The target is the FAD assembly factor SdhE from Alphaproteobacteria, a small protein that helps attach the flavin cofactor to succinate dehydrogenase. The site spans several helices and their adjoining loops, and the binder is an antibody Fv.

Target sequence: MTSEKLSNRARRLIYQASYTGMKETDLLLGHFAKVHLPDLNDNELDDFEALLKVGDPIIYAWVMEKEPVPMHYNTRVFQLIKKFKKI

Starting Fv: VH: EVQLQQSGPGLVKPSQTLSLTCAISGDSISNEDSPWNWIRQSPSRGLEWLGRTNLGFPGSNDYAVSVKSRITINPDTSKNQFSLQLNSVTPEDTAVYYCARLHFEEEDGVLHFGMDVWGQGTMVTVSS VL: QAVVTQPASVSGSPGQSITISCTGTSSDVFIFDDVSWYQQHPGKAPKLIIYEVSNRASGISYRFSGSKSGNTASLTISGLQAEDEANYYCSSRAYGMSFGGGTKVTVL

The predicted pose of the binder on its target:
């Protein structure tokens, strides 16, 4: 039985979410990335990468429902992040 | 066995640039799974992460907010080493400086992280 | 501003077990991060002993164990020995890497 191997893209995004963010809200995205990115398709990885580029204070405001998320960013990945936060 | 060997001056005058070098043996500066870090330690601030570089992730240098305006970390692939430059130092920059490897290890599709190898440390005093 | 806090000191007698706590200053730190623990003897570099809450680094004695409950992580040293006398630091990956203030372990 062969082990599933992370794509190079998934490895880089997990690193980026975990170790290139500088704020406490990056803890959520990094932990989410370790759990979920292995199972995301390329379109979903695009959506996650776009969220990382938005910036942590903005993502946090959307996830905590302090501000409405724009339709462009209201993806399946974003909804998974919200659910992950509510644990 | 991976080892990190530090070099650089132990005394720097205020307003000058602190420069340190960390030489890597048993691993490569270009290893995408091994981001390379600088950390310092002082009695007043404890252990303080300064920044890291990862050649496998372009534009990946990441610096602590407290030093971001003054710090540069440069990889040197030809010498298999990386450097720290900290500009405009003050006595508050007096510390023992360490280089360290953050190692990524994949097992069964799960990525594991640990800062597993450290240099020996370099005491740097900033004083006139 | 500290991201995680540790007690300044913990002591025990040889053969006893001791536990060092590490608590996030905000409520989410160890909900969404996995602690690492470092041992540092005087004059030496820090040494990784536990990563990702409970995994022992290579060559680390089984006497060292880690756990997490809510926003508090713990390092337990069982069968305390003189060589365990050192400073112990926990860390979070917040702000790139954030270390606790350290706990001095004294073996009586």
């Amino acid at each position: 039985m062969t082990s599933e191997k992370l794509s190079n893209r998934a490895r880089r995004l997990i690193y980026q979410a975990s170790y290139t963010g500088m704020k406490e809200t990056d803890l959520l995205l990094g932990h989410f990335a370790k759990v979920h990115l292995p199972d995301l398709n390329d379109n979903e990885l695009d959506d996650f990468e776009a969220l990382l580029k938005v910036g942590d204070p903005i993502i946090y405001a959307w996830v905590m429902e302090k501000e409405p998320v724009p339709m462009h960013y209201n993806t399946r990945v974003f909804q998974l992040i919200k659910k992950f936060k509510k644990i | 066995e991976v080892q990190l060997q530090q070099s650089g001056p132990g005394l720097v005058k205020p307003s000058q640039t602190l420069s340190l070098t960390c030489a890597i043996s048993g691993d490569s500066i270009s290893n995408e799974d091994s981001p390379w870090n600088w950390i310092r330690q002082s009695p007043s601030r404890g252990l303080e992460w300064l920044g890291r570089t990862n050649l496998g992730f372009p534009g990946s240098n990441d610096y602590a907010v407290s030093v971001k305006s003054r710090i540069t970390i440069n990889p040197d692939t030809s010498k298999n080493q990386f450097s720290l430059q900290l500009n405009s130092v003050t006595p508050e920059d007096t510390a023992v400086y360490y280089c360290a490897r953050l190692h990524f290890e994949e097992e069964d599709g799960v990525l594991h992280f640990g800062m597993d190898v450290w240099g020996q440390g370099t005491m740097v005093t900033v004083s006139s | 501003q500290a991201v995680v806090t540790q007690p300044a000191s913990v002591s025990g007698s040889p053969g006893q077990s001791i536990t060092i706590s590490c608590t996030g200053t905000s409520s989410d730190v160890f909900i969404f991060d996995d602690v690492s623990w470092y041992q540092q003897h005087p004059g030496k570099a820090p040494k990784l002993i536990i990563y990702e809450v409970s995994n022992r680094a290579s060559g680390i004695s089984y006497r060292f164990s880690g756990s997490k409950s809510g926003n508090t992580a713990s390092l337990t040293i069982s069968g305390l020995q003189a060589e365990d006398e050192a400073n112990y630091y926990c860390s979070s990956r917040a702000y790139g890497m954030s270390f606790g203030g350290g706990t001095k372990v004294t073996v009586l």

All structures here are computed, and every effect on binding is a prediction rather than a measurement. Binder residues carry H: for the heavy chain or L: for the light chain, and unprefixed residues belong to the target. Numbering is sequential along each chain and follows no antibody scheme. Each step is compared with the parent sequence, meaning the best design so far.

Step 1 changes H:proline 58 to glutamate in CDR-H2, where the proline only grazes Arg12. Predicted affinity stays about level, and the parent is kept. The glutamate hydrogen bonds to Gln16 and H:Asn54 engages Tyr15, but L:Asp28 loses its salt bridge to Lys85, so gains and losses may cancel.

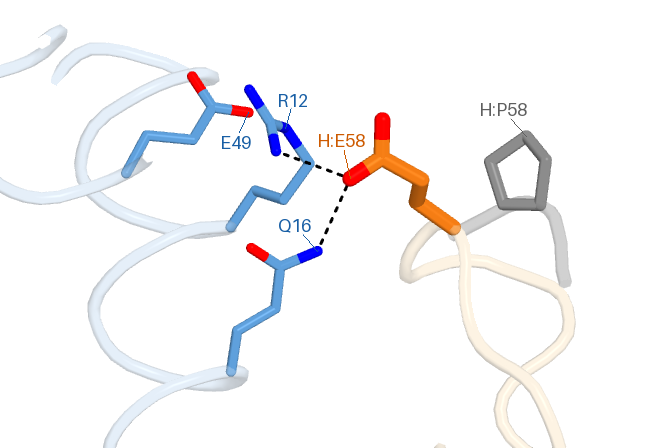
H:proline 58 to glutamate near Arg12, Gln16 and Glu49, with the old side chain gray, the new one orange and target residues blue. The close-ups each come from a single predicted structure, whose polar contacts are dashed; the text counts only contacts that most of the models share.

Step 2 combines H:phenylalanine 57 to tryptophan, L:glutamate 52 to tryptophan, L:serine 92 to arginine and L:glycine 96 to leucine. H:Phe57 lies against Arg12, Tyr15 and Gln16, L:Glu52 pairs with Lys34, and the other two brush Leu27 and the loop around Gly21, respectively. Computed binding goes down sharply, and the set is discarded. No reliable complex emerges, so crowding and the lost charge pair are only possible causes.

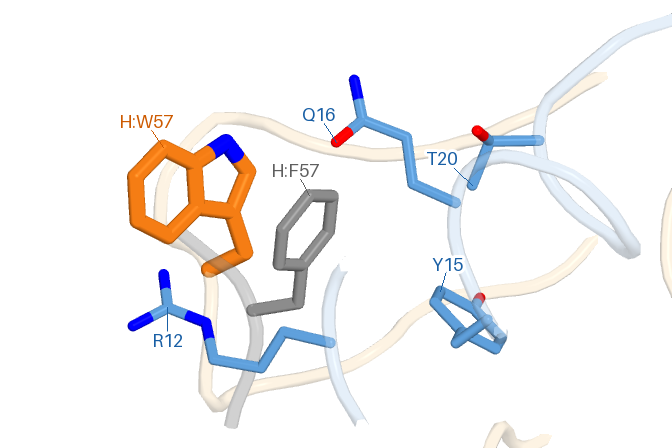
H:phenylalanine 57 to tryptophan, overlaid on the earlier pose beside Arg12, Tyr15 and Gln16.

Step 3 takes H:leucine 102 to tyrosine, at a CDR-H3 position resting on Tyr19. This is predicted to impair binding severely, so leucine stays. The variant has no trustworthy placement; perhaps the space beside Tyr19 cannot take a larger, rigid ring.

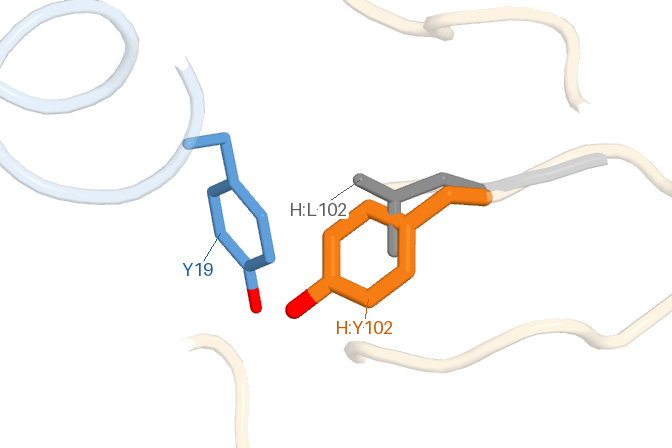
H:leucine 102 to tyrosine, overlaid on the earlier pose beside Tyr19.

In step 4, L:isoleucine 31 to phenylalanine alters a CDR-L1 residue that skims His31 and Ile87. Predicted affinity decreases, and the mutation is dropped. The binding mode becomes uncertain, which such marginal contacts do not explain.

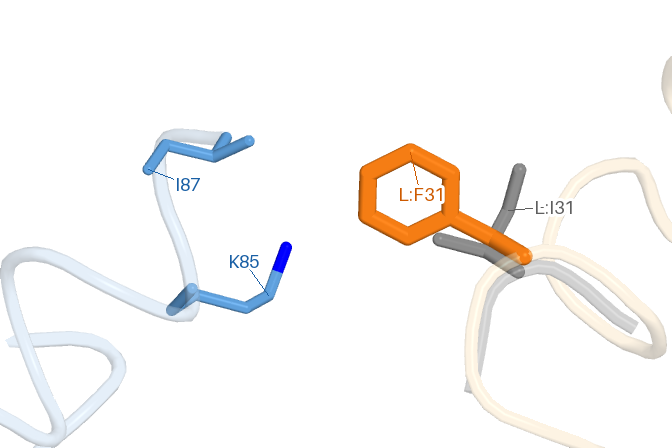
L:isoleucine 31 to phenylalanine near Lys85 and Ile87.

Step 5 is H:phenylalanine 113 to methionine, replacing a CDR-H3 ring that sits against Ile14, Tyr19 and Lys34. Computed binding goes down, and the parent stands. The model gives no firm geometry, but a flexible chain plausibly fills this space less well than a flat ring.

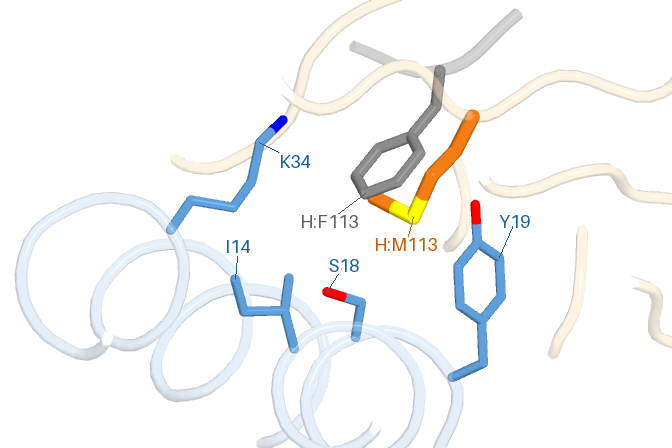
H:phenylalanine 113 to methionine with Ile14, Tyr19 and Lys34.

Step 6 changes L:aspartate 28 to glutamate, lengthening the CDR-L1 partner of Lys85. The mutation is predicted to impair binding and is not kept. No dependable pose results. Since this salt bridge disappears in step 1 without a net cost, losing it is an unconvincing explanation.

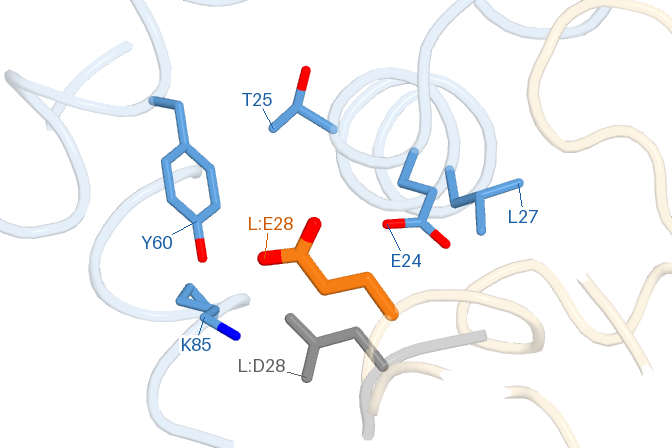
L:aspartate 28 to glutamate, overlaid on the earlier pose near Glu24, Leu27 and Lys85.

Step 7 makes H:arginine 52 to valine, H:phenylalanine 57 to tryptophan, H:glycine 109 to lysine and L:isoleucine 31 to valine. H:Arg52 packs against Tyr15 and Tyr19 and hydrogen bonds to the Tyr19 backbone, while H:Gly109 has a backbone hydrogen bond with Glu4. The other two touch the target as before. Predicted affinity decreases, so none is retained. The complex is poorly defined; valine cannot reproduce the arginine's hydrogen bond, but its share of the loss is unknown.

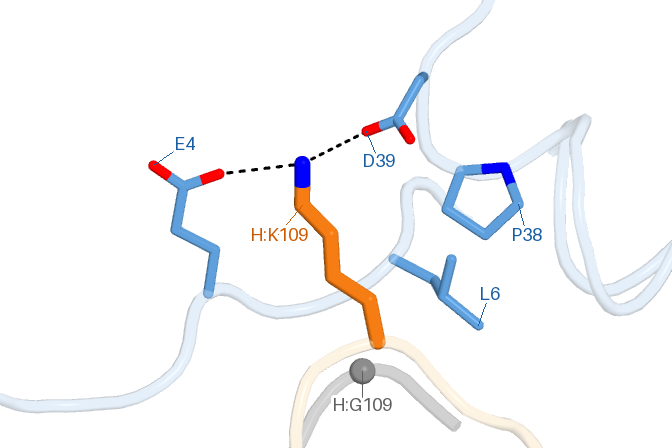
H:glycine 109 to lysine near Glu4, Leu6, Pro38 and Asp39.

Step 8 brings H:proline 35 to valine, H:phenylalanine 57 to tryptophan, H:valine 110 to isoleucine and L:valine 35 to alanine. The proline and phenylalanine both contact Tyr15, whereas neither original valine consistently reaches the target. Computed binding goes down, and the parent is unchanged. There is no clear pose to inspect. Tryptophan at H:57 recurs in these losses, but is never tested alone.

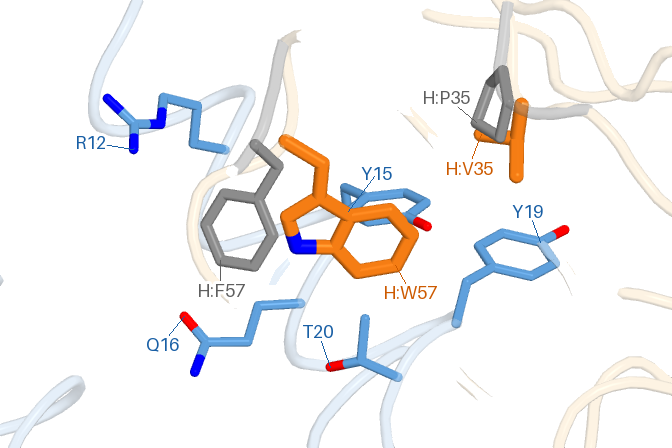
H:phenylalanine 57 to tryptophan and H:proline 35 to valine, overlaid on the earlier pose near Arg12, Tyr15 and Tyr19.

Step 9 consists of H:asparagine 54 to threonine, H:proline 58 to tyrosine, H:leucine 111 to methionine and L:glycine 96 to proline. H:Leu111 nestles among Leu6, Arg11 and Ile14, and the others lightly touch Tyr15, Arg12 and the Gly21 loop, respectively. Predicted affinity decreases steeply, and the set is rejected. With the placement unresolved, disturbed leucine packing and altered loop shapes are both plausible.

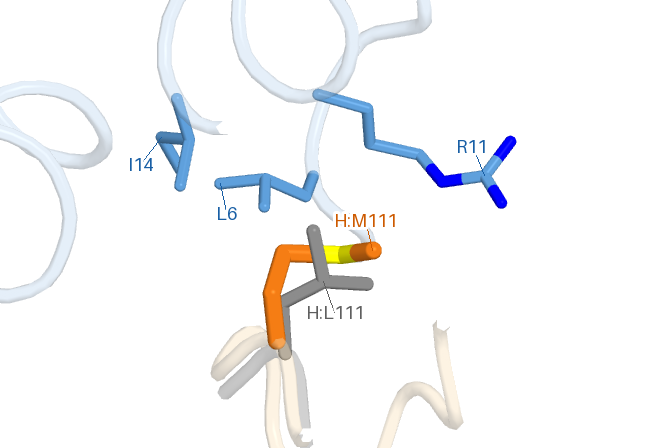
H:leucine 111 to methionine with Leu6, Arg11 and Ile14.

Step 10 introduces H:asparagine 54 to histidine, H:glycine 109 to arginine, L:phenylalanine 30 to leucine and L:alanine 94 to histidine. Beforehand, the asparagine grazes Tyr15, the glycine bonds to the Glu4 backbone, the phenylalanine has no stable contact and the alanine touches Leu27. Computed binding goes up, making this the parent sequence.

H:Arg109 lies along Ser3, Glu4, Leu6 and Pro38, hydrogen bonds to the Pro38 backbone and forms a salt bridge with Asp39. H:His54 packs against Tyr15, L:His94 keeps the Leu27 contact, and L:Leu30 remains unengaged. Meanwhile H:Phe57 leaves Tyr15 and L:Asp28 releases Lys85. A long cation suits these acidic loops, so the arginine is a likely contributor, although it is not isolated.

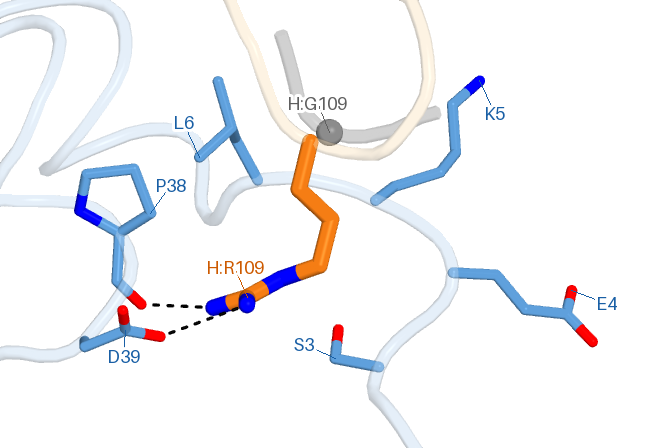
H:glycine 109 to arginine among Ser3, Glu4, Leu6, Pro38 and Asp39.

Step 11 tries L:phenylalanine 32 to isoleucine, where the CDR-L1 ring covers Leu27, Leu28, His31, Phe84 and Lys85. Predicted affinity hardly moves, and the parent is retained. The isoleucine makes no lasting contact, L:Asp33 leaves Leu27 and L:Asp34 loses its salt bridge to Lys34. However, L:Leu30 now meets Leu27 and His31, and H:Asp62 meets Thr20, which may compensate.

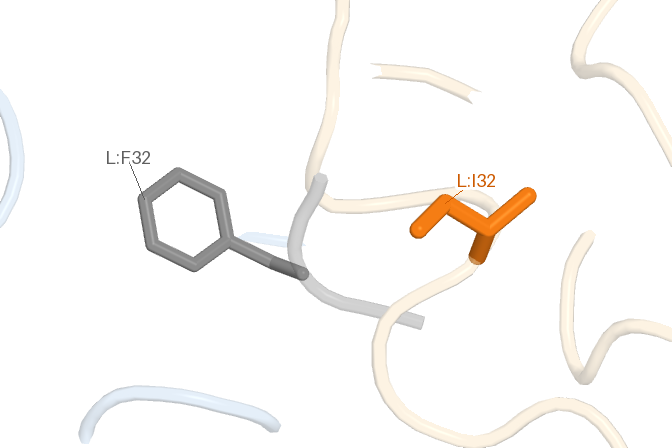
L:phenylalanine 32 to isoleucine, with the old binder overlaid on the new pose and no target residue close enough to draw.

Step 12 groups H:proline 58 to aspartate, H:leucine 111 to phenylalanine, L:aspartate 28 to serine and L:tyrosine 95 to arginine. The proline skims Arg12 and Gln16, the leucine contacts Leu6, Arg11 and Ile14, the aspartate is free, and the tyrosine leans on Glu24. Together they are predicted to impair binding greatly, and are dropped. No convincing complex forms. As in step 9, replacing H:Leu111 is a suspect but unproven.

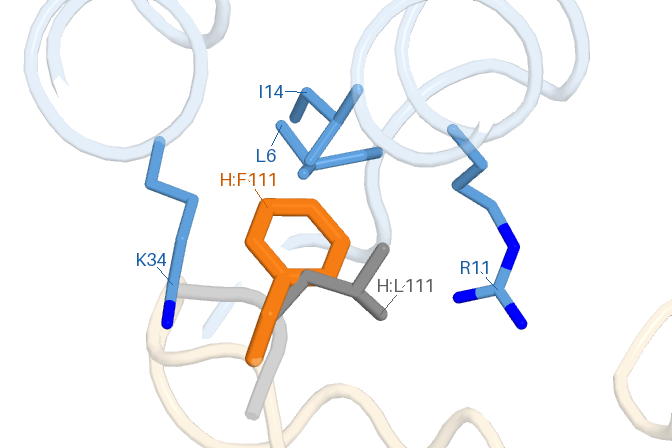
H:leucine 111 to phenylalanine with Leu6, Arg11, Ile14 and Lys34.

Step 13 changes L:aspartate 34 to glutamate, at a CDR-L1 position paired with Lys34. Predicted affinity increases, and the mutation joins the parent sequence. The glutamate only brushes His31 and Lys34, but L:Asp28 regains Lys85, L:Val29 reaches Leu27 and H:Asp62 touches Thr20. The benefit therefore seems indirect, perhaps from a resettled loop.

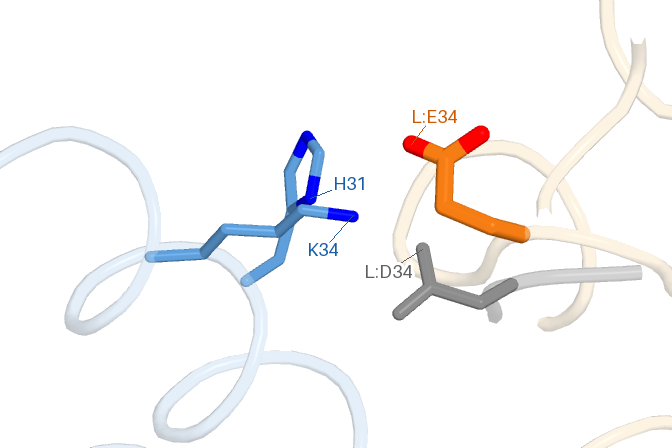
L:aspartate 34 to glutamate beside His31 and Lys34.

Step 14 applies H:leucine 102 to asparagine, H:phenylalanine 104 to aspartate, H:phenylalanine 113 to isoleucine and L:isoleucine 31 to arginine. The heavy-chain residues together cover Ile14, Tyr15 and Tyr19, while L:Ile31 grazes His31. Computed binding goes far down, so the parent stays. The pose is indeterminate, though putting polar groups against this nonpolar patch is probably costly.

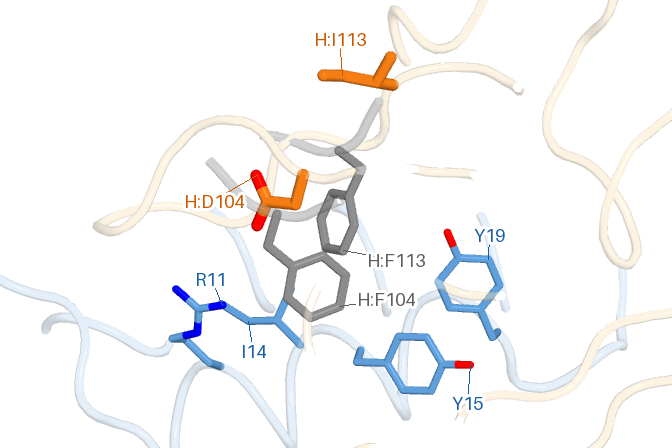
H:phenylalanine 113 to isoleucine and H:phenylalanine 104 to aspartate near Ile14, Tyr15 and Tyr19.

Step 15 comprises H:aspartate 108 to glutamate, H:phenylalanine 113 to threonine, L:aspartate 33 to glutamate and L:glutamate 34 to tryptophan. H:Asp108 has no regular partner, H:Phe113 contacts Ile14 and Tyr19, L:Asp33 touches Leu27, and L:Glu34 skims His31 and Lys34. Predicted affinity decreases greatly, and nothing is carried forward. The model cannot place the variant securely. Losing the H:113 ring may contribute, as step 5 suggests.

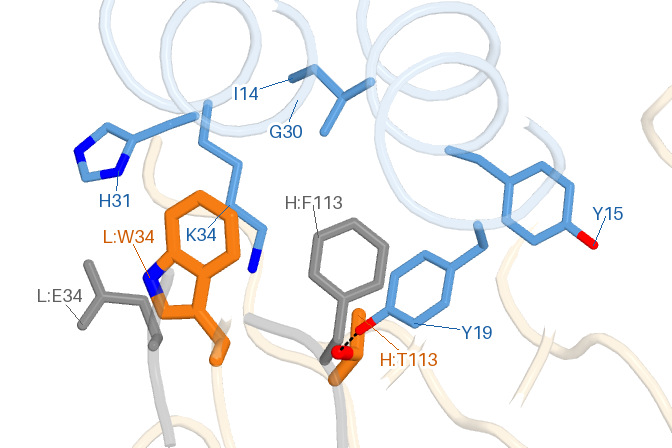
H:phenylalanine 113 to threonine and L:glutamate 34 to tryptophan near Ile14, Tyr19, His31 and Lys34.

Step 16 is H:arginine 52 to methionine, at the CDR-H2 residue that packs against Tyr19 and bonds to its backbone. This is predicted to impair binding heavily, and arginine is kept. No settled pose is available, but methionine, like valine in step 7, lacks the charged hydrogen-bond donor that this spot appears to need.

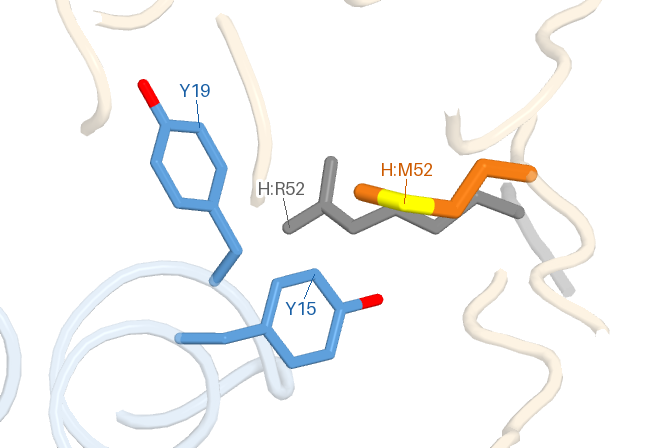
H:arginine 52 to methionine beside Tyr15 and Tyr19.

Step 17 pairs H:proline 58 to glutamate with H:phenylalanine 104 to isoleucine. The proline grazes Gln16, and the phenylalanine rests on Tyr15. Computed binding goes up, and both enter the parent sequence. H:Glu58 forms a salt bridge with Arg12 and a hydrogen bond to Gln16, despite the like charge of nearby Glu49. H:Ile104 preserves the Tyr15 contact, and H:Phe57 trades a backbone bond to Arg12 for packing against Arg11 and Tyr15. The glutamate alone was neutral in step 1, so the gain may depend on the isoleucine or on the intervening mutations.

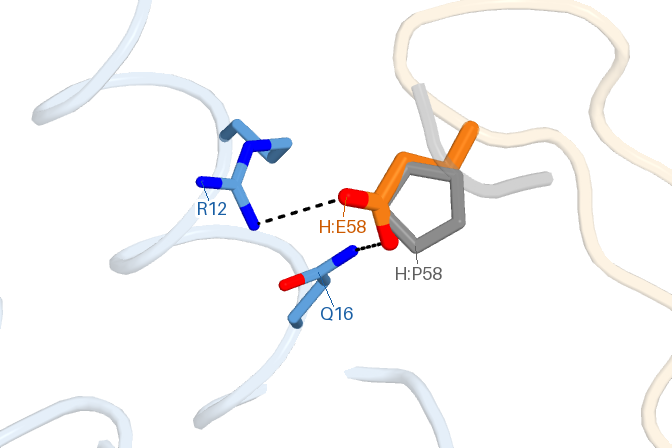
H:proline 58 to glutamate with Arg12 and Gln16.

Step 18 changes L:tyrosine 95 to arginine in CDR-L3, where the ring now only skims Met22 and Glu24. Predicted affinity is essentially unchanged, and tyrosine stays. The arginine forms a salt bridge with Glu24, whose value may be offset by the cost of shedding water.

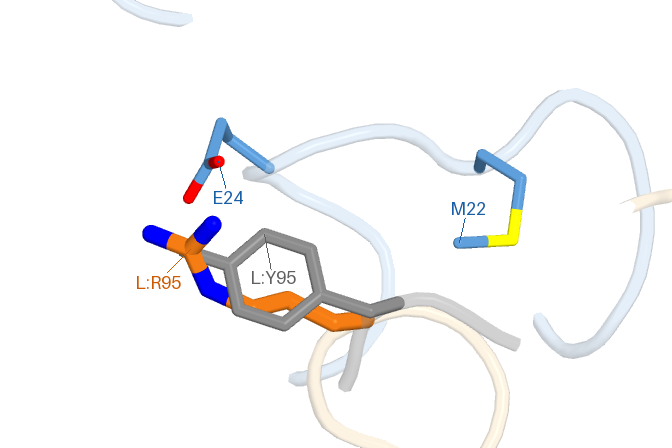
L:tyrosine 95 to arginine near Met22 and Glu24.

The best design is the one from step 17. It carries H:His54, H:Glu58, H:Ile104, H:Arg109, L:Leu30, L:Glu34 and L:His94. Its predicted binding is far better than that of the starting Fv, and its modelled interface is moderately confident.

Final Fv: VH: EVQLQQSGPGLVKPSQTLSLTCAISGDSISNEDSPWNWIRQSPSRGLEWLGRTHLGFEGSNDYAVSVKSRITINPDTSKNQFSLQLNSVTPEDTAVYYCARLHIEEEDRVLHFGMDVWGQGTMVTVSS VL: QAVVTQPASVSGSPGQSITISCTGTSSDVLIFDEVSWYQQHPGKAPKLIIYEVSNRASGISYRFSGSKSGNTASLTISGLQAEDEANYYCSSRHYGMSFGGGTKVTVL

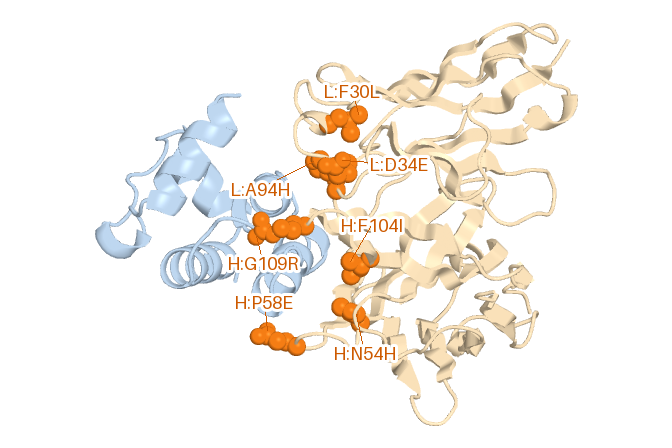
The final complex, with the target pale blue, the binder pale orange and side chains that differ from the start as orange spheres.

The predictions favor a closely fitted core over Ile14, Tyr15 and Tyr19: arginine at H:52 for the Tyr19 backbone, leucine at H:102 and an aromatic ring at H:113. At H:104, either phenylalanine or isoleucine can cover Tyr15. Keeping H:Phe57 and H:Leu111 is prudent, although that evidence comes only from combined mutations.

Around the core, the best model matches charges, with H:Asp33 and H:Glu106 at Arg11, H:Glu58 at Arg12, H:Arg109 at Asp39 and L:Glu52 at Lys34. On the light chain, the predictions prefer glutamate at L:34 and tolerate some change at L:32 and L:95. They argue against a ring at H:102 or L:31, glutamate at L:28, removing the H:52 arginine or H:113 ring, and assuming that an extra salt bridge is enough to improve binding.